User: What is the target, and where is its site?

Reply: It is the cell division protein BolA from Gammaproteobacteria. The site is a mostly helical surface, bordered by loops and a strand.

User: The target sequence is: MESTQIAALLESAFPDCRISVEGGDGKFMVTAVGDAFDGLNAVKRQQAVYRVLNGHISSGAIHAVTMRLSTPAEQASSSS

The starting antibody Fv is: VH: QVQLVQSGAEVKKPGSSVKVSCKASGYISTNDFISWVRQAPGQGLEYLGIINLYEGVTNYNEKFKGRVTITADKSTSTAYMELSSLRSEDTAVYYCARTVIDPGGGRLAFDVWGQGTMVTVSS VL: DVVMTQSPLSLPVTLGQPASISCRSSQSSKDILGIDSLYWFQQRPGQSPRRLIYEASNRSSGVPDRFSGSGSGTDFTLKISRVEAEDVGVYYCMQDGPNTVTFGQGTKLEIK

Modelled complex:
Amino acid sequence: MESTQIAALLESAFPDCRISVEGGDGKFMVTAVGDAFDGLNAVKRQQAVYRVLNGHISSGAIHAVTMRLSTPAEQASSSS
Amino acid sequence: QVQLVQSGAEVKKPGSSVKVSCKASGYISTNDFISWVRQAPGQGLEYLGIINLYEGVTNYNEKFKGRVTITADKSTSTAYMELSSLRSEDTAVYYCARTVIDPGGGRLAFDVWGQGTMVTVSS
Amino acid sequence: DVVMTQSPLSLPVTLGQPASISCRSSQSSKDILGIDSLYWFQQRPGQSPRRLIYEASNRSSGVPDRFSGSGSGTDFTLKISRVEAEDVGVYYCMQDGPNTVTFGQGTKLEIK
């Protein structure tokens, strides 16, 4: 499974998020920034992404996913 | 089939700490989460917190934040819950339970439960 | 803080008759995808809890079809179409919300 396919799945599920996916060989890093994560704790953010990707994780097309999930406000604060 | 096996019963004095283990038999994937729930004798279920076994990301029930620490060792597929500054009202059965996202996108919260670990706090 | 309120807290039922348990959440159970994060558990005497229903209406694997869940948002119901002796136990609803997990108080089902 290609990183561009994962990005397309996530963009469809989170249309108001900025999505970036890197990696290959079943190991991927997902970066997502959007207001959809506002009010969610870190575990809930991860689970929302896993809900989109879980079919491919269980099939073995994705072996490992590292996630960086934030709101625009959080991203702006960390860059200072 | 995944099973969760917990460490044995504990008797503790007030003010001490207890650490309960929860070992998953079988395969751990990136989307496996372990939650901790307790049940005082004759009482209902109370959530303590959750951890992702692969990434180590946690969330705690605010009631217990500062007293509860949840950790994981992905190499042994084991989660740990440590409760500090024990009081008599912490006497309970402590359960671990797994949450997984199934292939159909369903969030299978607490789909498998451990057998429970009795922790008795007495002077 | 989310409060989960179950009704009734004690439910004596004649074998073969239907049973119904209500669960009300103080806040919507909808997640960011619009899915109700509402779950039902059964705890038989002396056993660990077992999940019956996930996401308001989906039966877990191995759960008899006499169990069904319904509702949306804040009001949910667990139904048993015909109570059997093995159904004795305590039933809990649970919301897995954006910040924390909250259980209802439990409903003790007994055969009268």
């Amino acid at each position: 499974m290609e990183s561009t396919q994962i990005a397309a799945l996530l963009e469809s599920a989170f249309p108001d998020c900025r999505i970036s996916v890197e990696g290959g060989d079943g190991k991927f890093m997902v970066t997502a920034v959007g207001d959809a994560f506002d009010g969610l704790n870190a575990v809930k953010r991860q689970q929302a992404v896993y809900r989109v990707l879980n079919g491919h994780i269980s099939s073995g097309a994705i072996h490992a996913v590292t996630m960086r999930l934030s709101t625009p406000a959080e991203q702006a604060s960390s860059s200072s | 089939q995944v099973q969760l096996v917990q460490s044995g019963a504990e008797v503790k004095k007030p003010g001490s700490s207890v650490k309960v283990s929860c070992k998953a038999s079988g395969y751990i994937s990136t989307n496996d989460f372990i939650s901790w729930v307790r049940q005082a004798p004759g009482q209902g279920l109370e959530y303590l917190g959750i951890i992702n076994l692969y990434e180590g990301v946690t969330n705690y029930n605010e009631k217990f934040k500062g007293r509860v620490t949840i950790t994981a060792d992905k190499s042994t597929s084991t989660a740990y819950m440590e409760l500090s500054s024990l009081r008599s009202e912490d006497t309970a059965v402590y359960y671990c339970a797994r949450t997984v996202i199934d292939p159909g996108g369903g969030r299978l919260a607490f789909d498998v439960w451990g057998q429970g670990t009795m922790v008795t706090v007495s002077s | 803080d989310v409060v989960m309120t179950q009704s009734p807290l004690s439910l004596p039922v004649t074998l073969g008759q239907p049973a119904s348990i209500s669960c009300r959440s103080s806040q919507s159970s909808k997640d960011i995808l619009g899915i109700d994060s509402l779950y039902w558990f059964q705890q038989r005497p002396g056993q660990s809890p077992r999940r019956l229903i996930y996401e308001a209406s989906n039966r877990s694997s191995g759960v008899p079809d006499r169990f069904s869940g319904s509702g949306s948002g804040t009001d949910f119901t667990l139904k048993i179409s015909r109570v059997e002796a093995e159904d004795v136990g305590v039933y809990y609803c649970m919301q897995d919300g954006p910040n924390t997990v909250t259980f209802g108080q439990g409903t003790k089902l007994e055969i009268k």

How should I read the results?

Reply: Every structure and binding verdict is a prediction from a modelled interface, not a measurement. Antibody residues carry HC or LC, for heavy or light chain, and unprefixed residues are BolA's. Numbering is sequential along each chain. Each round builds on the best design so far.

User: HC I50 rests against V43, and LC G97 makes a backbone hydrogen bond to K44. Where does HC I50H/LC G97E land relative to the start?

Reply: Far below it in the prediction, so the start stays. No reliable pose emerges. A polar ring may suit V43 poorly, or glutamate may not fit where glycine did.

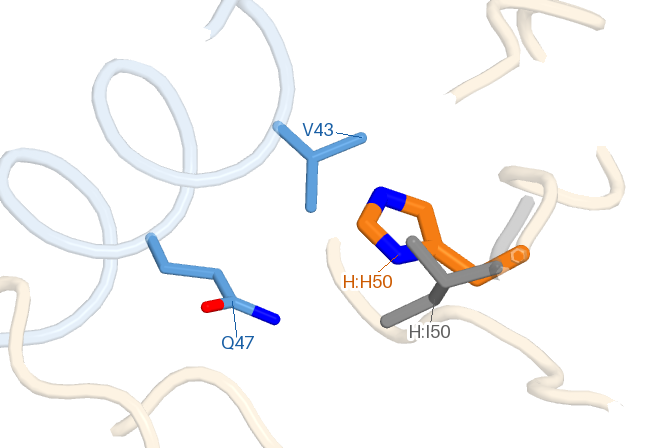
HC I50H overlaid on the earlier pose near V43 and Q47, with the old side chain gray, the new orange and target residues blue. Each close-up shows one of several predicted models, with close polar atoms joined by dashes; the description keeps to bonds found in a majority of the models.

User: HC V57 touches A42, V43 and Q46, while LC E55 forms a salt bridge with R51. With HC V57W/LC E55L, is binding tightened or loosened?

Reply: Greatly loosened, by the look of the model, and both swaps are dropped. The pose is again uncertain. Leucine cannot form that bridge and tryptophan may crowd the helix, so either could be responsible.

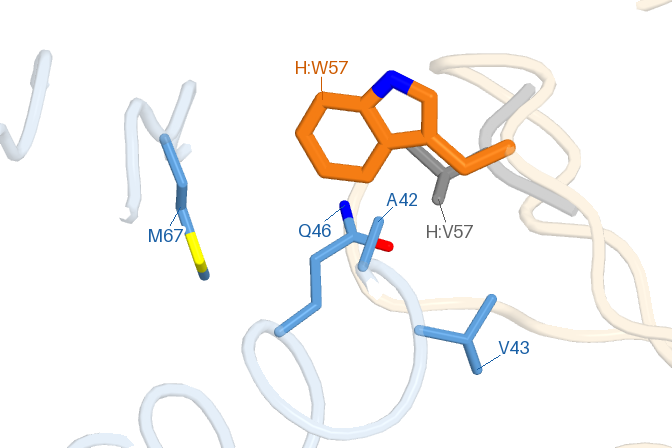
HC V57W with A42, V43, Q46 and M67.

User: HC E55, in CDR-H2, only grazes Q46, Y50, V65 and T66. Is binding worse or better with HC E55D?

Reply: Better, as predicted, making this the best design so far. The aspartate hydrogen-bonds to Q46, and so does HC N52, although some packing elsewhere is lost. The shorter side chain probably positions its carboxylate better for the glutamine's amide.

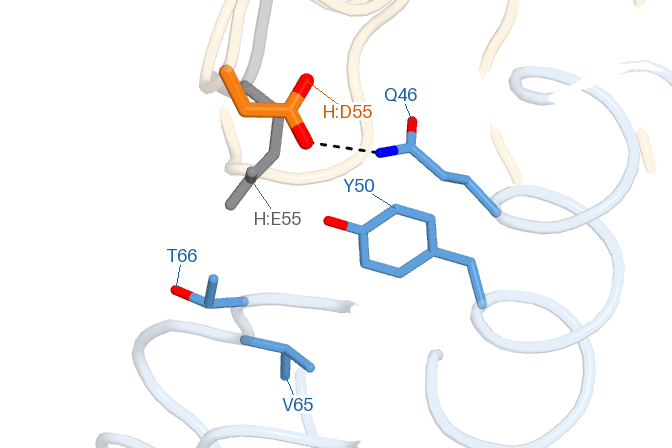
HC E55D with Q46, Y50, V65 and T66.

User: In CDR-H3, HC I101 lies against Y50, R51 and N54, and HC G105 makes a backbone hydrogen bond to R51. Is HC I101V/G105E a gain or a loss, in your view?

Reply: A predicted loss, so it is set aside. Valine still meets Y50 and R51 and adds Q47, but glutamate finds no stable partner. Losing glycine's flexibility and its bond may be the cost, though neither swap is isolated.

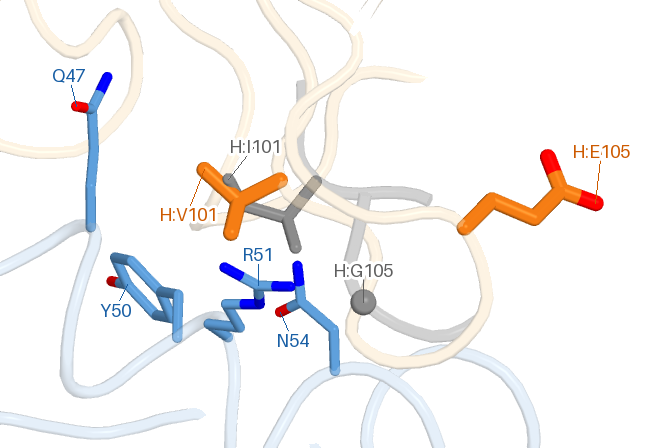
HC I101V/G105E with Q47, Y50, R51 and N54.

User: In CDR-H1, HC N31 touches Y50 and hydrogen-bonds to N54, while HC F33 spans V43, Q47 and Y50. I need something at least as good as the best design so far. Does HC N31Y/F33H clear that bar?

Reply: No, it is predicted to fall short. Tyrosine reaches I57 but gives up the N54 bond, and histidine retains only Y50. The larger, less polar phenylalanine ring probably covers this helix better, and the missing bond may also matter.

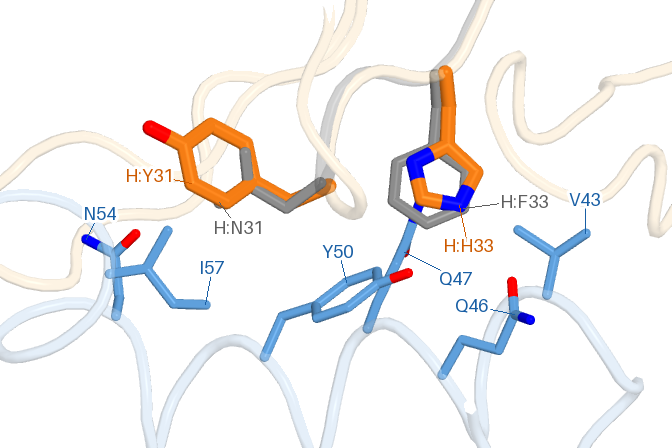
HC N31Y/F33H with V43, Q47, Y50, N54 and I57.

User: HC N59 touches V43 and hydrogen-bonds to N41, and HC F33 still spans V43, Q47 and Y50. Does HC F33I/N59Y enhance binding?

Reply: No, it sharply reduces predicted binding and is dropped. Isoleucine misses Y50, while tyrosine merely leans on N41. Losing aromatic packing and a hydrogen bond together is a plausible cause.

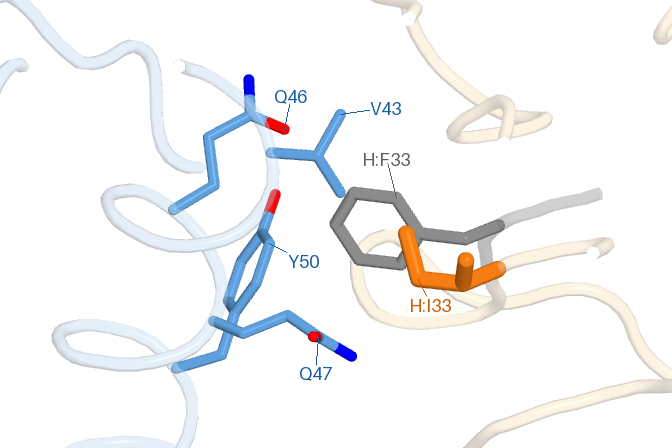
HC F33I with V43, Q46, Q47 and Y50.

User: HC P103 sits against S58, and HC I101 against Y50, R51 and N54. Where does HC I101R/P103L land relative to the best design so far?

Reply: Below it, by prediction. Arginine touches N54 and hydrogen-bonds to S58, leucine makes no lasting contact, and a salt bridge from LC D31 to R51 disappears. Added positive charge near R51 may be unwelcome, or the loop may miss proline's stiffness.

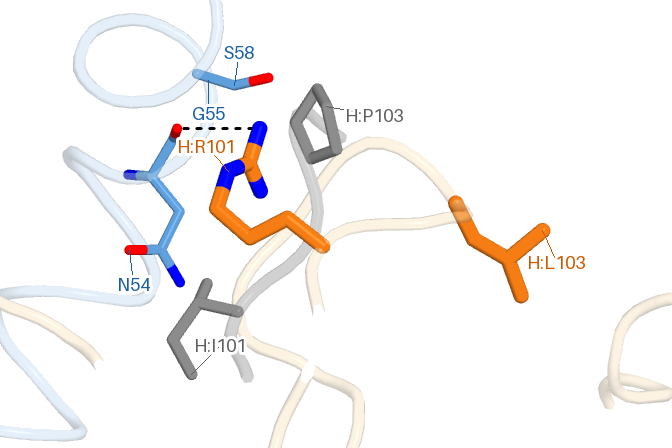
HC I101R/P103L with N54, G55 and S58, the earlier binder overlaid on the new pose.

User: Take HC I101, with those same contacts, and LC D31, which pairs with R51. With HC I101E/LC D31N, is binding tightened or loosened?

Reply: Seemingly neither in the model, so the swaps are not kept. Glutamate only brushes N54 and S58, and the salt bridge goes. New packing may compensate, as HC T30 and HC N31 reach I57 and LC L33 reaches F14. This cautions against blaming the earlier losses on replacing isoleucine alone.

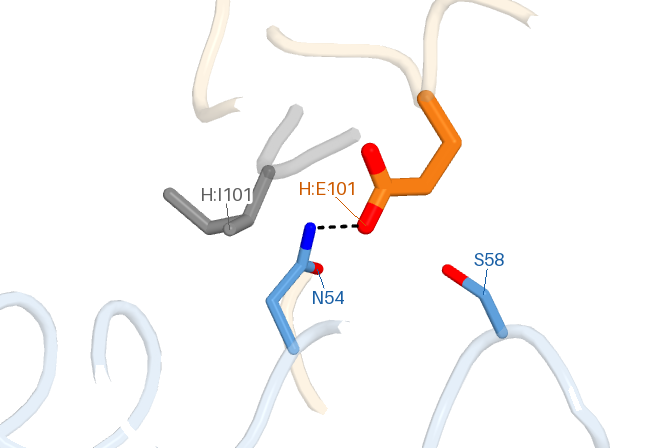
HC I101E with N54 and S58, the earlier binder overlaid on the new pose.

User: HC N52, in CDR-H2, hydrogen-bonds to Q46. Is binding worse or better with HC N52Q?

Reply: Worse, as computed, so asparagine stays. Glutamine bonds to Y50 instead, and LC D96 loses a backbone bond to K44. The extra methylene seems to carry the amide to a less useful partner.

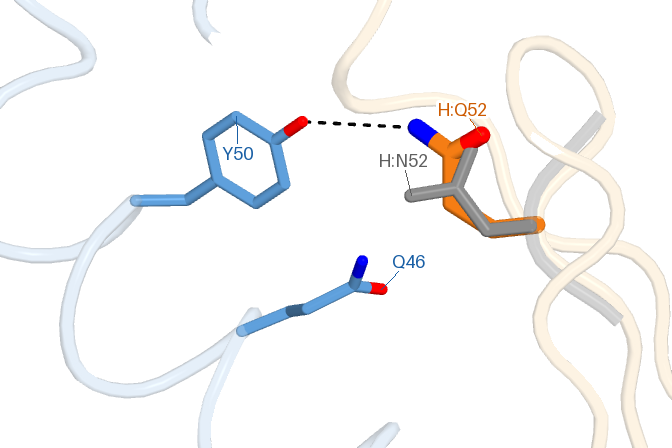
HC N52Q with Q46 and Y50.

User: HC D55 hydrogen-bonds to Q46, and HC T99 hardly reaches Q47. Would you call HC D55A/T99R a gain or a loss?

Reply: A large predicted loss. Both CDR-H2 bonds to Q46 vanish, arginine gains no real contact, and HC I101 slips off Y50. That fits a useful role for aspartate, though the bulky arginine may also disturb CDR-H3. The best design so far still carries only HC E55D.

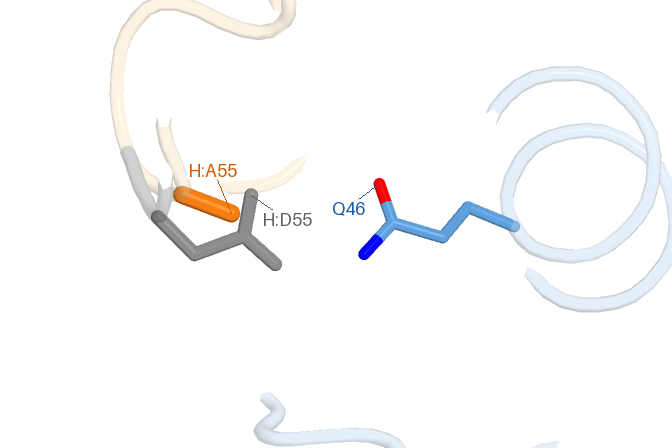
HC D55A with Q46.

User: HC R107 rests on Q47, close to the positive K44 and R51, while LC L33 just skims R51. Does HC R107M/LC L33F at least match the best design so far?

Reply: Yes, and it is predicted to surpass it by far, so both swaps are kept. Methionine holds Q47 without the charge, and phenylalanine settles against F14, A48 and R51. Less repulsion and fuller packing probably outweigh the backbone bonds lost at K44, but the credit cannot be divided.

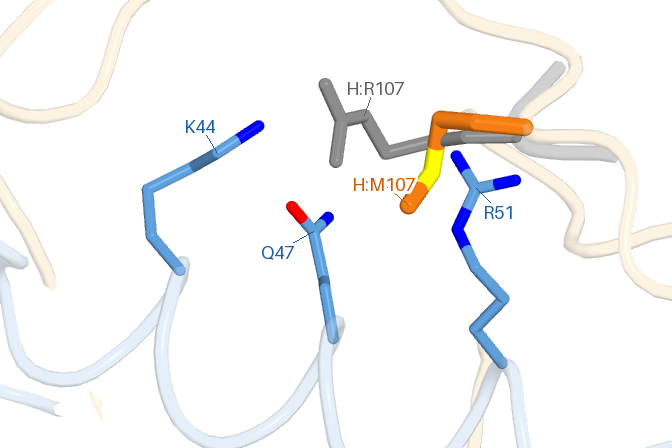
HC R107M with K44, Q47 and R51.

User: LC F33 now covers F14, A48 and R51, and LC D96 forms a salt bridge with K44. Does LC F33W/D96Q enhance binding?

Reply: No, modelled binding drops, and neither swap stays. Tryptophan touches the same residues, while glutamine offers K44 only a neutral hydrogen bond. The lost charge pairing is a likely cause, though the larger ring could contribute.

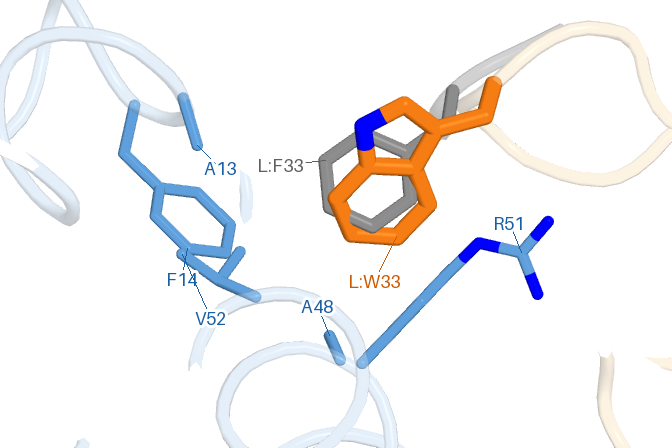
LC F33W with A13, F14, A48, R51 and V52.

User: LC N99, in CDR-L3, makes a backbone hydrogen bond to N41. Where does LC N99D land against the best design so far?

Reply: On par in the prediction, so asparagine remains. Aspartate makes the same bond, presumably because a backbone contact depends little on the side chain.

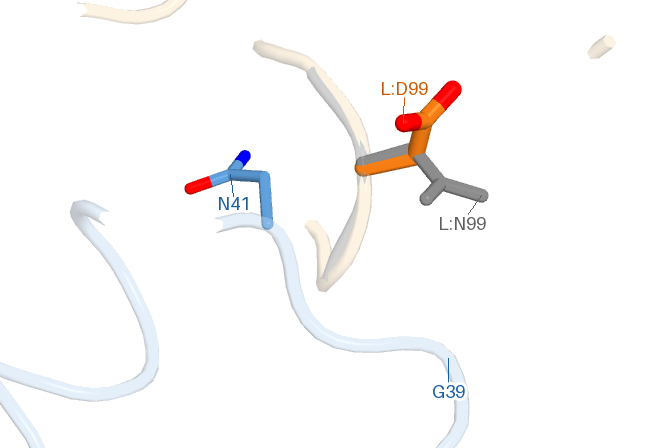
LC N99D with G39 and N41.

User: HC T30 and HC N31 both touch Y50. The first makes a backbone bond to it, and the second hydrogen-bonds to N54. With HC T30I/N31S, is binding tightened or loosened?

Reply: Tightened, going by the model, and both swaps carry forward. Those contacts survive, and isoleucine also reaches I57, A64 and V65. Covering that hydrophobic patch plausibly helps, though serine may share the credit. The gain comes despite losing bonds from HC N52 to Q46 and HC D102 to N54.

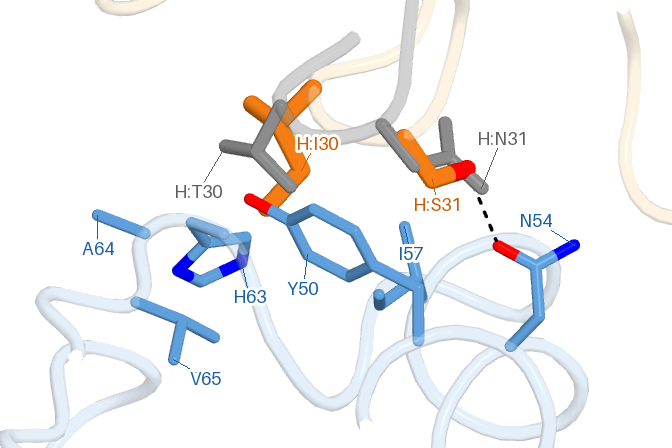
HC T30I/N31S with Y50, N54, I57, A64 and V65.

User: HC S31 touches Y50 and hydrogen-bonds to N54, while LC D96 pairs with K44. Is binding worse or better with HC S31L/LC D96E?

Reply: Far worse, by prediction, so both are dropped. Glutamate keeps the salt bridge. Leucine reaches I57 but loses the N54 bond, and HC I30 loses its Y50 bond and A64 contact. A bulky side chain may displace CDR-H1, although the longer acid could also cost something.

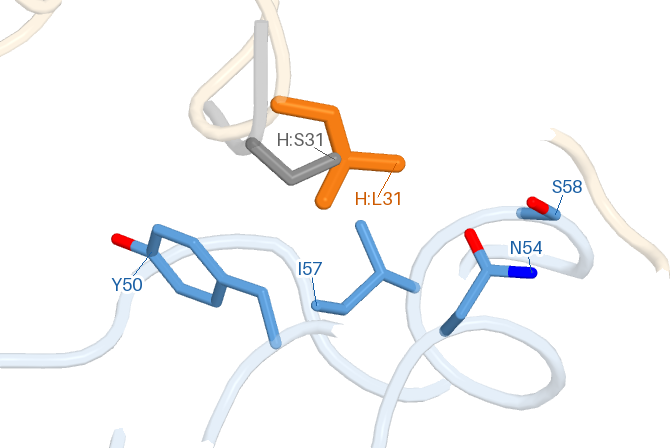
HC S31L with Y50, N54, I57 and S58.

User: Which design comes out best overall?

Reply: The one carrying HC T30I/N31S/E55D/R107M and LC L33F. It is predicted to bind far better than the start, with a confidently modelled interface.

Its sequence is: VH: QVQLVQSGAEVKKPGSSVKVSCKASGYISISDFISWVRQAPGQGLEYLGIINLYDGVTNYNEKFKGRVTITADKSTSTAYMELSSLRSEDTAVYYCARTVIDPGGGMLAFDVWGQGTMVTVSS VL: DVVMTQSPLSLPVTLGQPASISCRSSQSSKDIFGIDSLYWFQQRPGQSPRRLIYEASNRSSGVPDRFSGSGSGTDFTLKISRVEAEDVGVYYCMQDGPNTVTFGQGTKLEIK

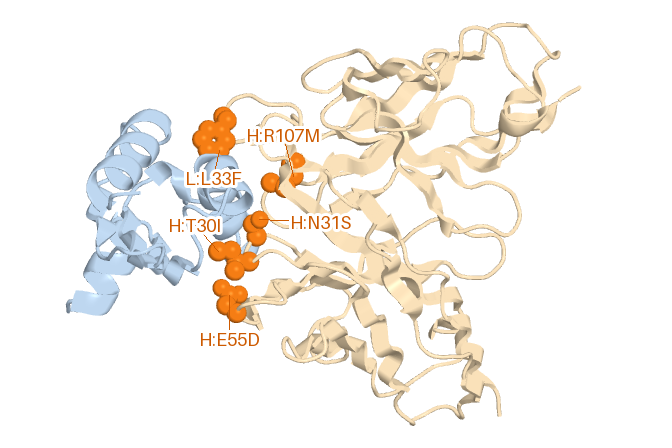
The final complex, with BolA pale blue, the antibody pale orange and side chains that differ from the start as orange spheres.

User: What does this target want from a binder?

Reply: The predictions favor hydrophobic cover: HC I30 over Y50, I57, A64 and V65, aromatic HC F33 across V43, Q47 and Y50, and LC F33 against F14 and A48. Compact HC I50 and HC V57 cover V43 and A42.

Around the positive K44 and R51, they favor acidic LC D96 and LC E55, with neutral HC M107 nearby. Short polar side chains suit the target's amides: HC D55 for Q46, HC N59 for N41 and HC S31 for N54.

They argue against extra positive charge in CDR-H3, bulk at HC 31, lengthening HC N52, and replacing HC G105 or LC G97. Most swaps come in pairs, so the preferences for HC D55 and HC N52 have the most direct support.